The starting design was a 92-residue minibinder against a Trm112 family protein from Bacteroidota.

Target sequence: MRYETIEKLCCPFDKADLNLRAITVAEKNVIEGLLICQKCNRVYIIVSGIPIMNPDEYRDFKLEQAMMDKWNTYLQEKGEAPLLIMEDIEKCTNELA

Starting design: GKKFSLTDDDMLEMAKNHLENFEIVMEDFMDNKDKNPDPELIKRVLESQAEGFAYALSYIARKGLSKKLVKKFIKLFKKYGLEEFVKIILNN

In silico complex, binder last:
């Protein structure tokens, strides 16, 4: 997904702006990364250039956790800090309820 | 912690926000013709999101909350080759 496209996206819960953390970038496209709502701190992951922004009832947290585990292994091999685990992401998603 | 209850108005507002994001995402995906290194993962991610949206839209359709919004999503699903998920919207 192009950076200018990401700037057009909003949090589906509150329309607030999203903060990007890019993990994998290719030719000015974010392939893998995180979008974090500035207002409610909900986390939406980017997989293969596509943000997962489904309502919580229809999110596949097993898929998202598998992606987070892959990214944490990759970051560890590079000597970088790990991302939030999916359990923490679920807490962040629910804390503003 | 107990999650907040979604009202019918909240469901409609979320569906509108999702529609705007969905159009933006799909336009970027279709315009970006670079070879995708993992086409099976992309298919799984797109189908999972389309299925989730279709169930939410089925709820909106059953409750009669907005025929206009449901029609817009059906049109988008057909435009992007997601017709198989339109059945979920119409049959529930």
């Amino acid at each position: 997904m192009r950076y200018e496209t990401i700037e057009k996206l909003c949090c589906p819960f509150d329309k607030a702006d999203l903060n990007l953390r890019a993990i994998t970038v290719a030719e000015k496209n974010v392939i893998e990364g995180l979008l974090i709502c500035q207002k409610c701190n909900r986390v939406y992951i980017i997989v293969s250039g596509i943000p997962i922004m489904n309502p919580d009832e229809y999110r596949d947290f097993k898929l998202e956790q598998a992606m987070m585990d892959k990214w944490n292994t990759y970051l560890q091999e590079k000597g970088e800090a790990p991302l939030l685990i999916m359990e923490d992401i679920e807490k962040c998603t629910n804390e503003l309820a | 912690g107990k999650k907040f209850s979604l009202t019918d108005d909240d469901m409609l507002e979320m569906a509108k926000n999702h529609l705007e994001n969905f159009e933006i995402v799909m336009e970027d995906f279709m315009d970006n013709k670079d070879k995708n290194p993992d086409p099976e993962l992309i298919k799984r991610v797109l189908e999972s999101q389309a299925e989730g949206f279709a169930y939410a839209l089925s709820y909106i359709a059953r409750k009669g909350l907005s025929k206009k919004l449901v029609k817009k999503f059906i049109k988008l699903f057909k435009k992007y080759g997601l017709e198989e998920f339109v059945k979920i919207i119409l049959n529930n």

The binder met the target mainly through two helices. Along helix 1, N17, H18 and N21 hydrogen-bonded to the backbone of target P12, M53 and C10, respectively, while D28 engaged target R2 and T5. On helix 2, V45 and L46 lay against target I50, and Q49 bonded to the backbone of target P51 and M53.

All structures and outcomes were computed, with nothing measured in a laboratory. Each mutant was built on the best design so far and compared with it. Residues are the binder's unless marked as the target's.

## Mutant 1

N17H+V25R+N36G sharply decreased predicted affinity, and the complex could not be modelled reliably. N17 had bonded to target P12, V25 had rested against target I50 and P51, and loop residue N36 had grazed target S48. A charged arginine may have suited that nonpolar patch poorly, but no replacement was isolated.

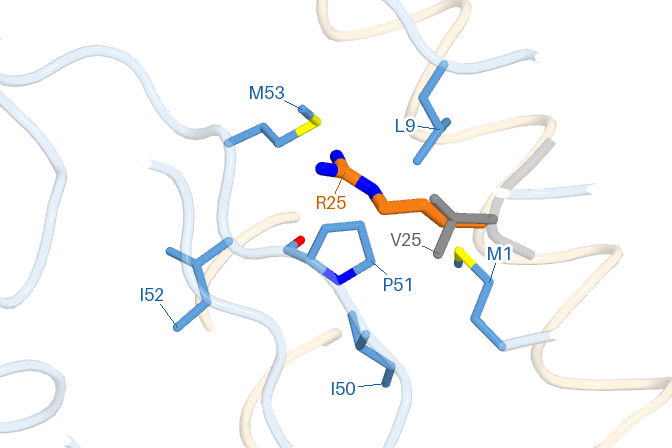
V25R laid onto the earlier design's pose near target I50 and P51, with the old side chain gray, the new one orange and target residues blue. Each close-up shows one of several predicted models, with close polar atoms joined by dashes; the text counts only contacts that most of the models share.

## Mutant 2

L41Y left predicted affinity about the same and was not kept. On helix 2, leucine had touched target V47 and M67, whereas tyrosine touched target V47 and S48. The larger ring seemed to trade one contact for another without net benefit.

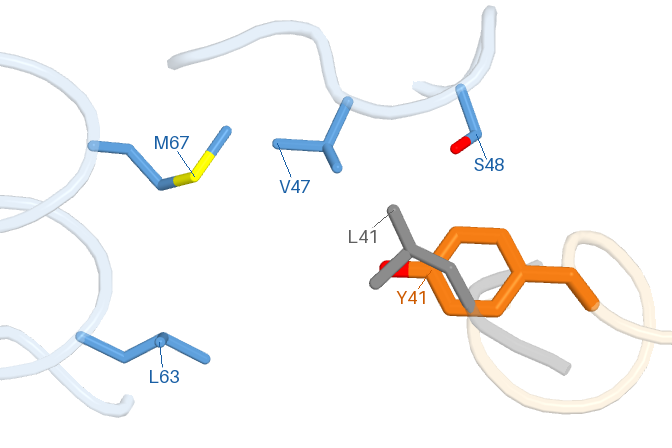
L41Y with target V47, S48, L63 and M67.

## Mutant 3

E20H was expected to enhance affinity and was carried forward. This helix 1 position gave up a salt bridge with target K15 for a hydrogen bond to the backbone of target K8. Surface salt bridges often contribute little because water competes for both charges, which may explain why the exchange was favorable.

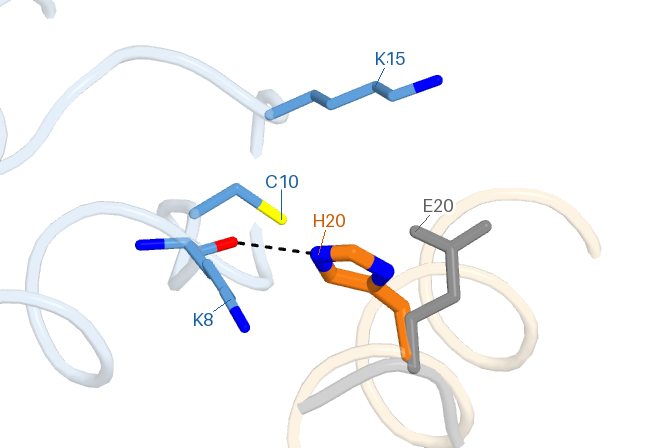
E20H with target K8, C10 and K15.

## Mutant 4

With K35H, the modelled interaction was essentially unchanged, so lysine stayed. Its salt bridge from helix 1 to target E27 gave way to glancing contacts, including with target N29 and I31. N32 gained contact with target R2, perhaps offsetting contacts that I42 and L46 lost with target I50.

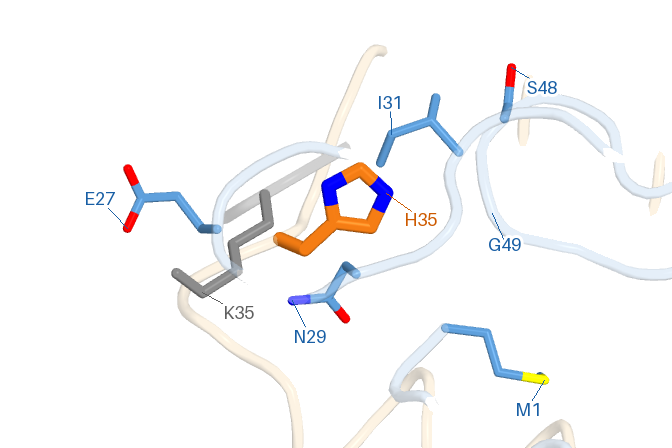
K35H with target E27, N29 and I31.

## Mutant 5

H20S was expected to be a weaker binder and was set aside. The bond to the backbone of target K8 disappeared, and serine found no lasting partner, probably because it was too short. New contacts elsewhere, with target N54 and Y58, did not make up the difference.

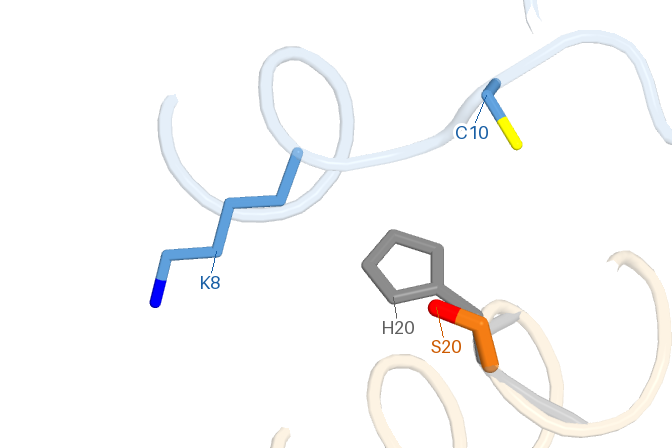
H20S with target K8 and C10.

## Mutant 6

Predicted affinity decreased with N17M+H20K, and neither replacement was kept. Methionine still lay against target C10, P12 and K15, but its side chain could not supply asparagine's hydrogen bond. Lysine only brushed target K8. Helix 1 thus lost bonds to the target backbone at both positions, and either loss could have mattered.

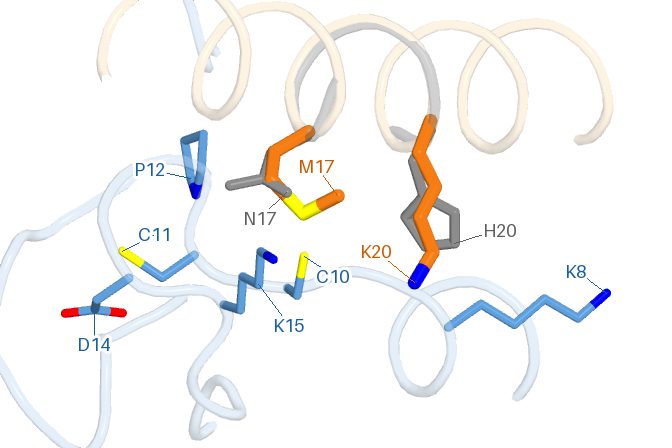
N17M+H20K with target K8, C10, P12 and K15.

## Mutant 7

L6F+N17E+V45A was expected to reduce affinity greatly and gave no dependable binding geometry. Beforehand, loop residue L6 had skimmed target F13, N17 had bonded to target P12, and V45 had touched target I50. Glutamate cannot normally donate a hydrogen bond and alanine offers less nonpolar surface, so either might have contributed. The set was dropped.

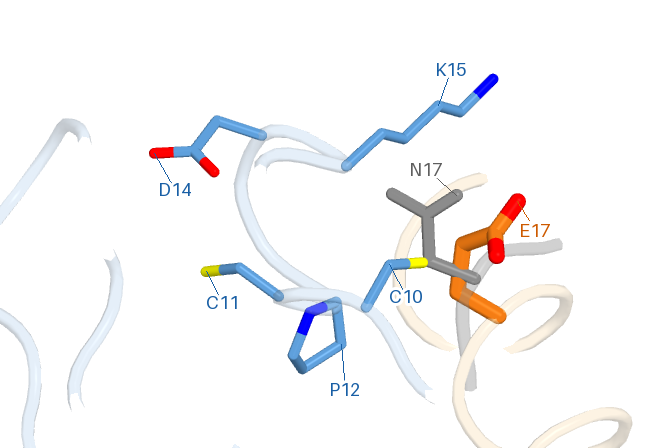
N17E with target C10, P12, D14 and K15.

## Mutant 8

The modelled interaction became far weaker with N21S+N36D+L46V, which was also dropped. With the binder's placement uncertain, only the old contacts offered clues. N21 had bonded to the backbone of target C10, L46 had leaned on target I50, and N36 had lightly touched target S48. The shorter serine and valine may have fallen out of reach of their partners.

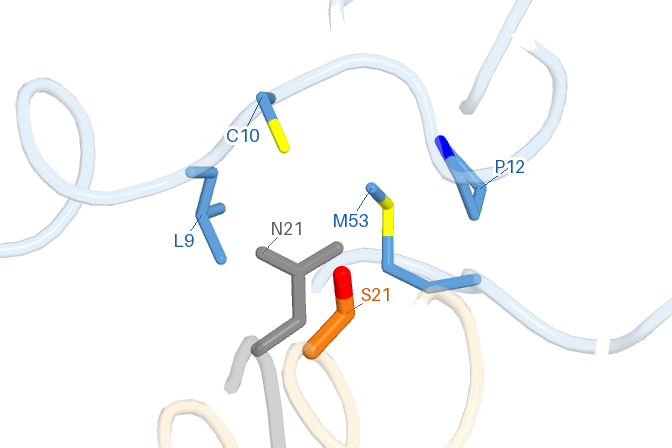
N21S with target L9, C10, P12 and M53.

## Mutant 9

D38N made no appreciable difference to predicted affinity and was not retained. This loop aspartate had only grazed target S48, and asparagine made no consistent contact, suggesting that the charge mattered little at this edge of the interface.

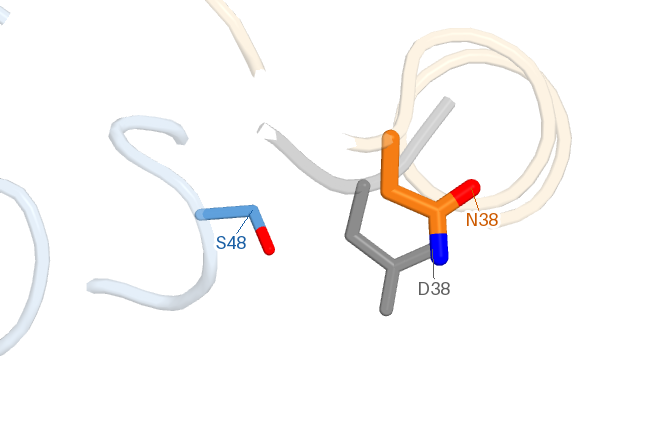
D38N with target S48.

## Mutant 10

L41F was expected to bind about as well as the best design so far, and leucine stayed. Both side chains met target V47 and S48, so an aromatic ring again brought no evident advantage. D28 lost its polar links to target R2 and T5, and V45 lost target I50; the contacts did not explain why this cost so little.

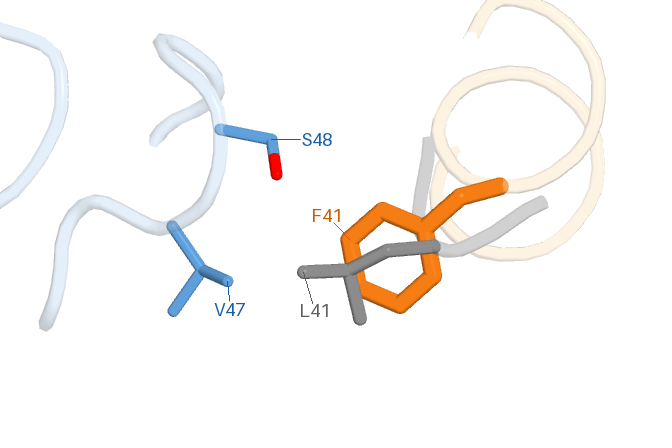
L41F with target V47 and S48.

## Mutant 11

N17K weakened the modelled interaction and was discarded. Lysine lay along target P12, F13 and K15 without the bond to the target P12 backbone, and Q49 lost its bond to target M53. As with methionine, filling the space apparently could not substitute for asparagine's short, well-placed amide.

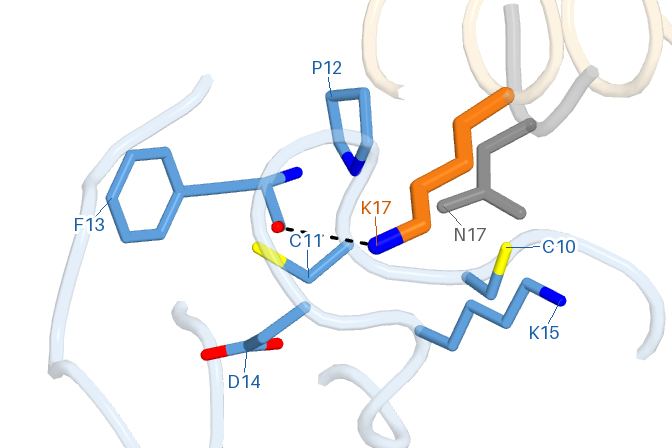
N17K with target P12, F13 and K15.

## Mutant 12

Predicted affinity increased with V25I+L41I+F53L, which became the best design so far. Position 25 kept target P51 and exchanged target M1 for M53. I41 retained only a faint touch on target S48, while L53 met target P55 as phenylalanine had. Isoleucine at 25 may have fitted the nonpolar surface better, but its effect was not isolated, and the gain came despite lost interactions at D28 and L46.

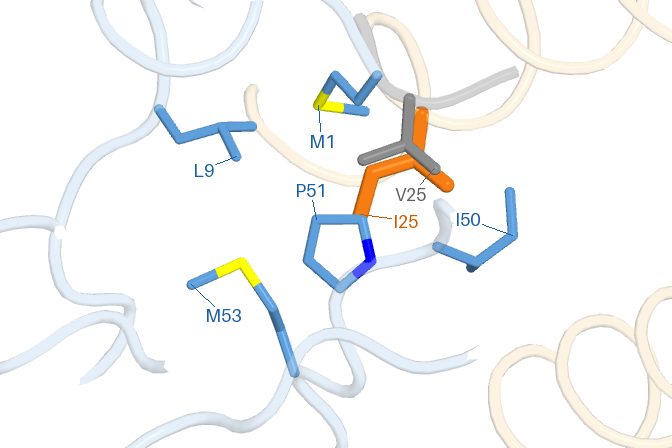
V25I with target M1, P51 and M53.

## Mutant 13

Q49L+Y55V was expected to reduce affinity and was not adopted. On helix 2, leucine touched target M53 but gave up glutamine's bond to the backbone of target P51. Valine, like tyrosine, met target Y58, while L53 lost target P55. The missing hydrogen bond was a plausible cause, though the smaller residue at 55 could have shared responsibility.

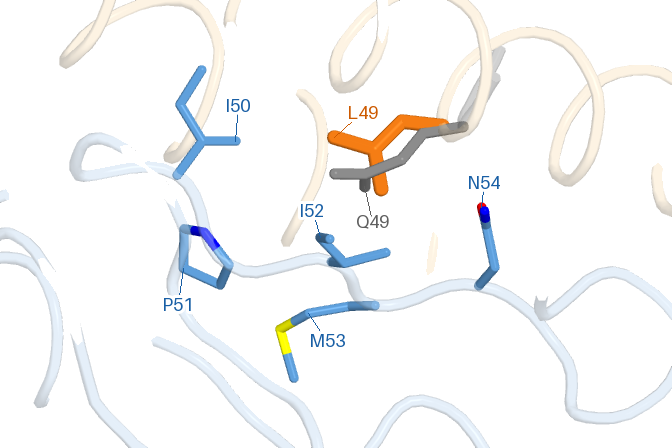
Q49L with target P51, I52, M53 and N54.

## Mutant 14

D28W+Q49D+G52N was expected to be a much weaker binder and was rejected. No trustworthy complex emerged. D28 had adjoined target M1 and T5, Q49 had bonded to target P51, and G52 had sat near target P55 and Y58. Added bulk at 28 or 52 may have crowded the interface, and aspartate at 49 lacked glutamine's reach and hydrogen-bond donor.

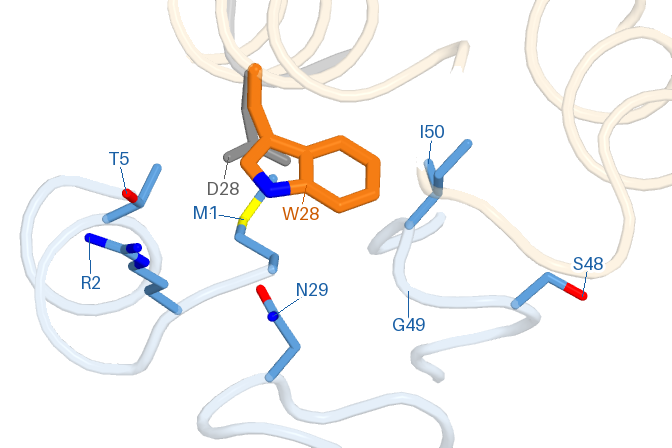
D28W with target M1, R2 and T5.

## Mutant 15

The modelled interaction grew stronger with I42A+V45I, and both were carried forward. Alanine kept contact with target I50 while releasing target S48, and I45 reached target V47 as well as I50. On helix 1, I25 gained target M1, L9 and I50. Moving bulk one turn along helix 2 may have let both helices settle more closely.

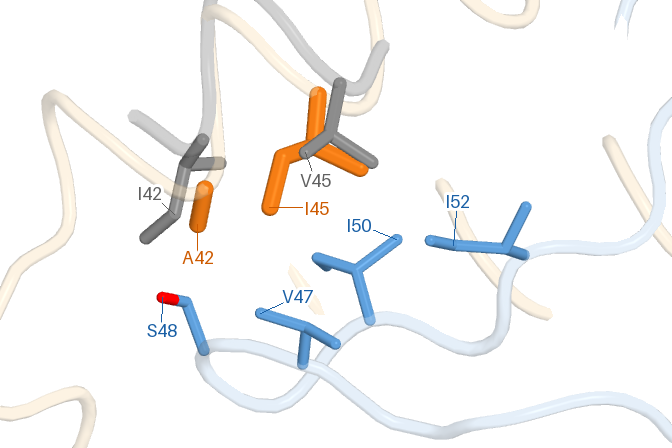
I42A+V45I with target V47, S48, I50 and I52.

## Mutant 16

D28I+N36S decreased predicted affinity and was not kept. Isoleucine touched target M1, T5 and P51 but could form neither aspartate's salt bridge with target R2 nor its hydrogen bond to target T5. Serine lost the bond that N36 by then made to the backbone of target S48, and I25 lost its recently gained contacts. Either replacement could have been responsible.

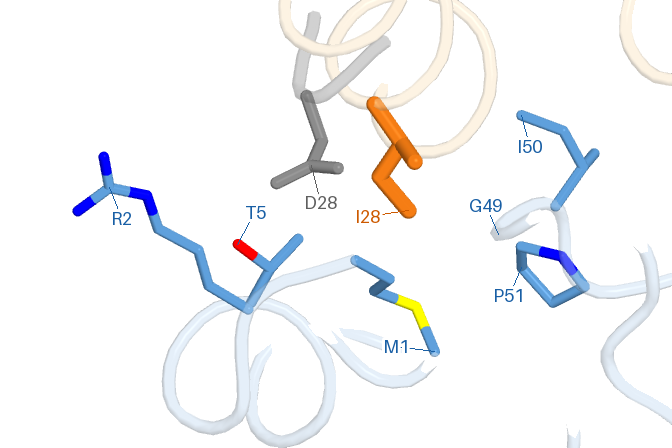
D28I with target M1, R2, T5 and P51.

## The final design and the target's preferences

The best design overall was mutant 15, carrying E20H+V25I+L41I+I42A+V45I+F53L. It was expected to be a far stronger binder than the starting design, and its interface was predicted with confidence.

Final design: GKKFSLTDDDMLEMAKNHLHNFEIIMEDFMDNKDKNPDPEIAKRILESQAEGLAYALSYIARKGLSKKLVKKFIKLFKKYGLEEFVKIILNN

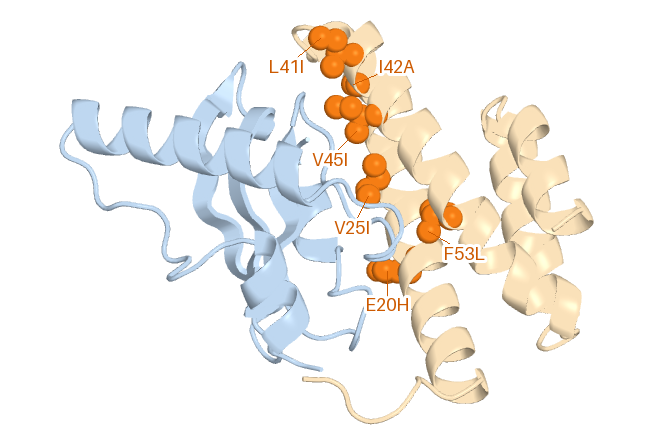
The final complex, with the target pale blue, the binder pale orange and side chains that differ from the start as orange spheres.

The predictions favored polar side chains able to reach the target's exposed backbone: N17 to target P12, H18 to target M53, H20 to target K8, N21 to target C10, and Q49 to target P51 and M53. Single replacements supported asparagine at 17 and histidine at 20. The case for N21 and Q49 rested on combined mutants, as did that for D28 beside target R2 and N36 beside target S48, while H18 was never varied.

The predictions also favored aliphatic side chains against the nonpolar surface around target V47, I50 and P51, with isoleucine at 25 and 45, alanine at 42 and leucine at 46, although none was tested alone. Aromatic rings at 41 and the replacements tried at 35 and 38 offered no clear gain. The main change to avoid was removing a side chain that bonded to the target backbone. Less certainly, the predictions disfavored charge at 25, bulk at 28 or 52, and shorter side chains at 45 or 46.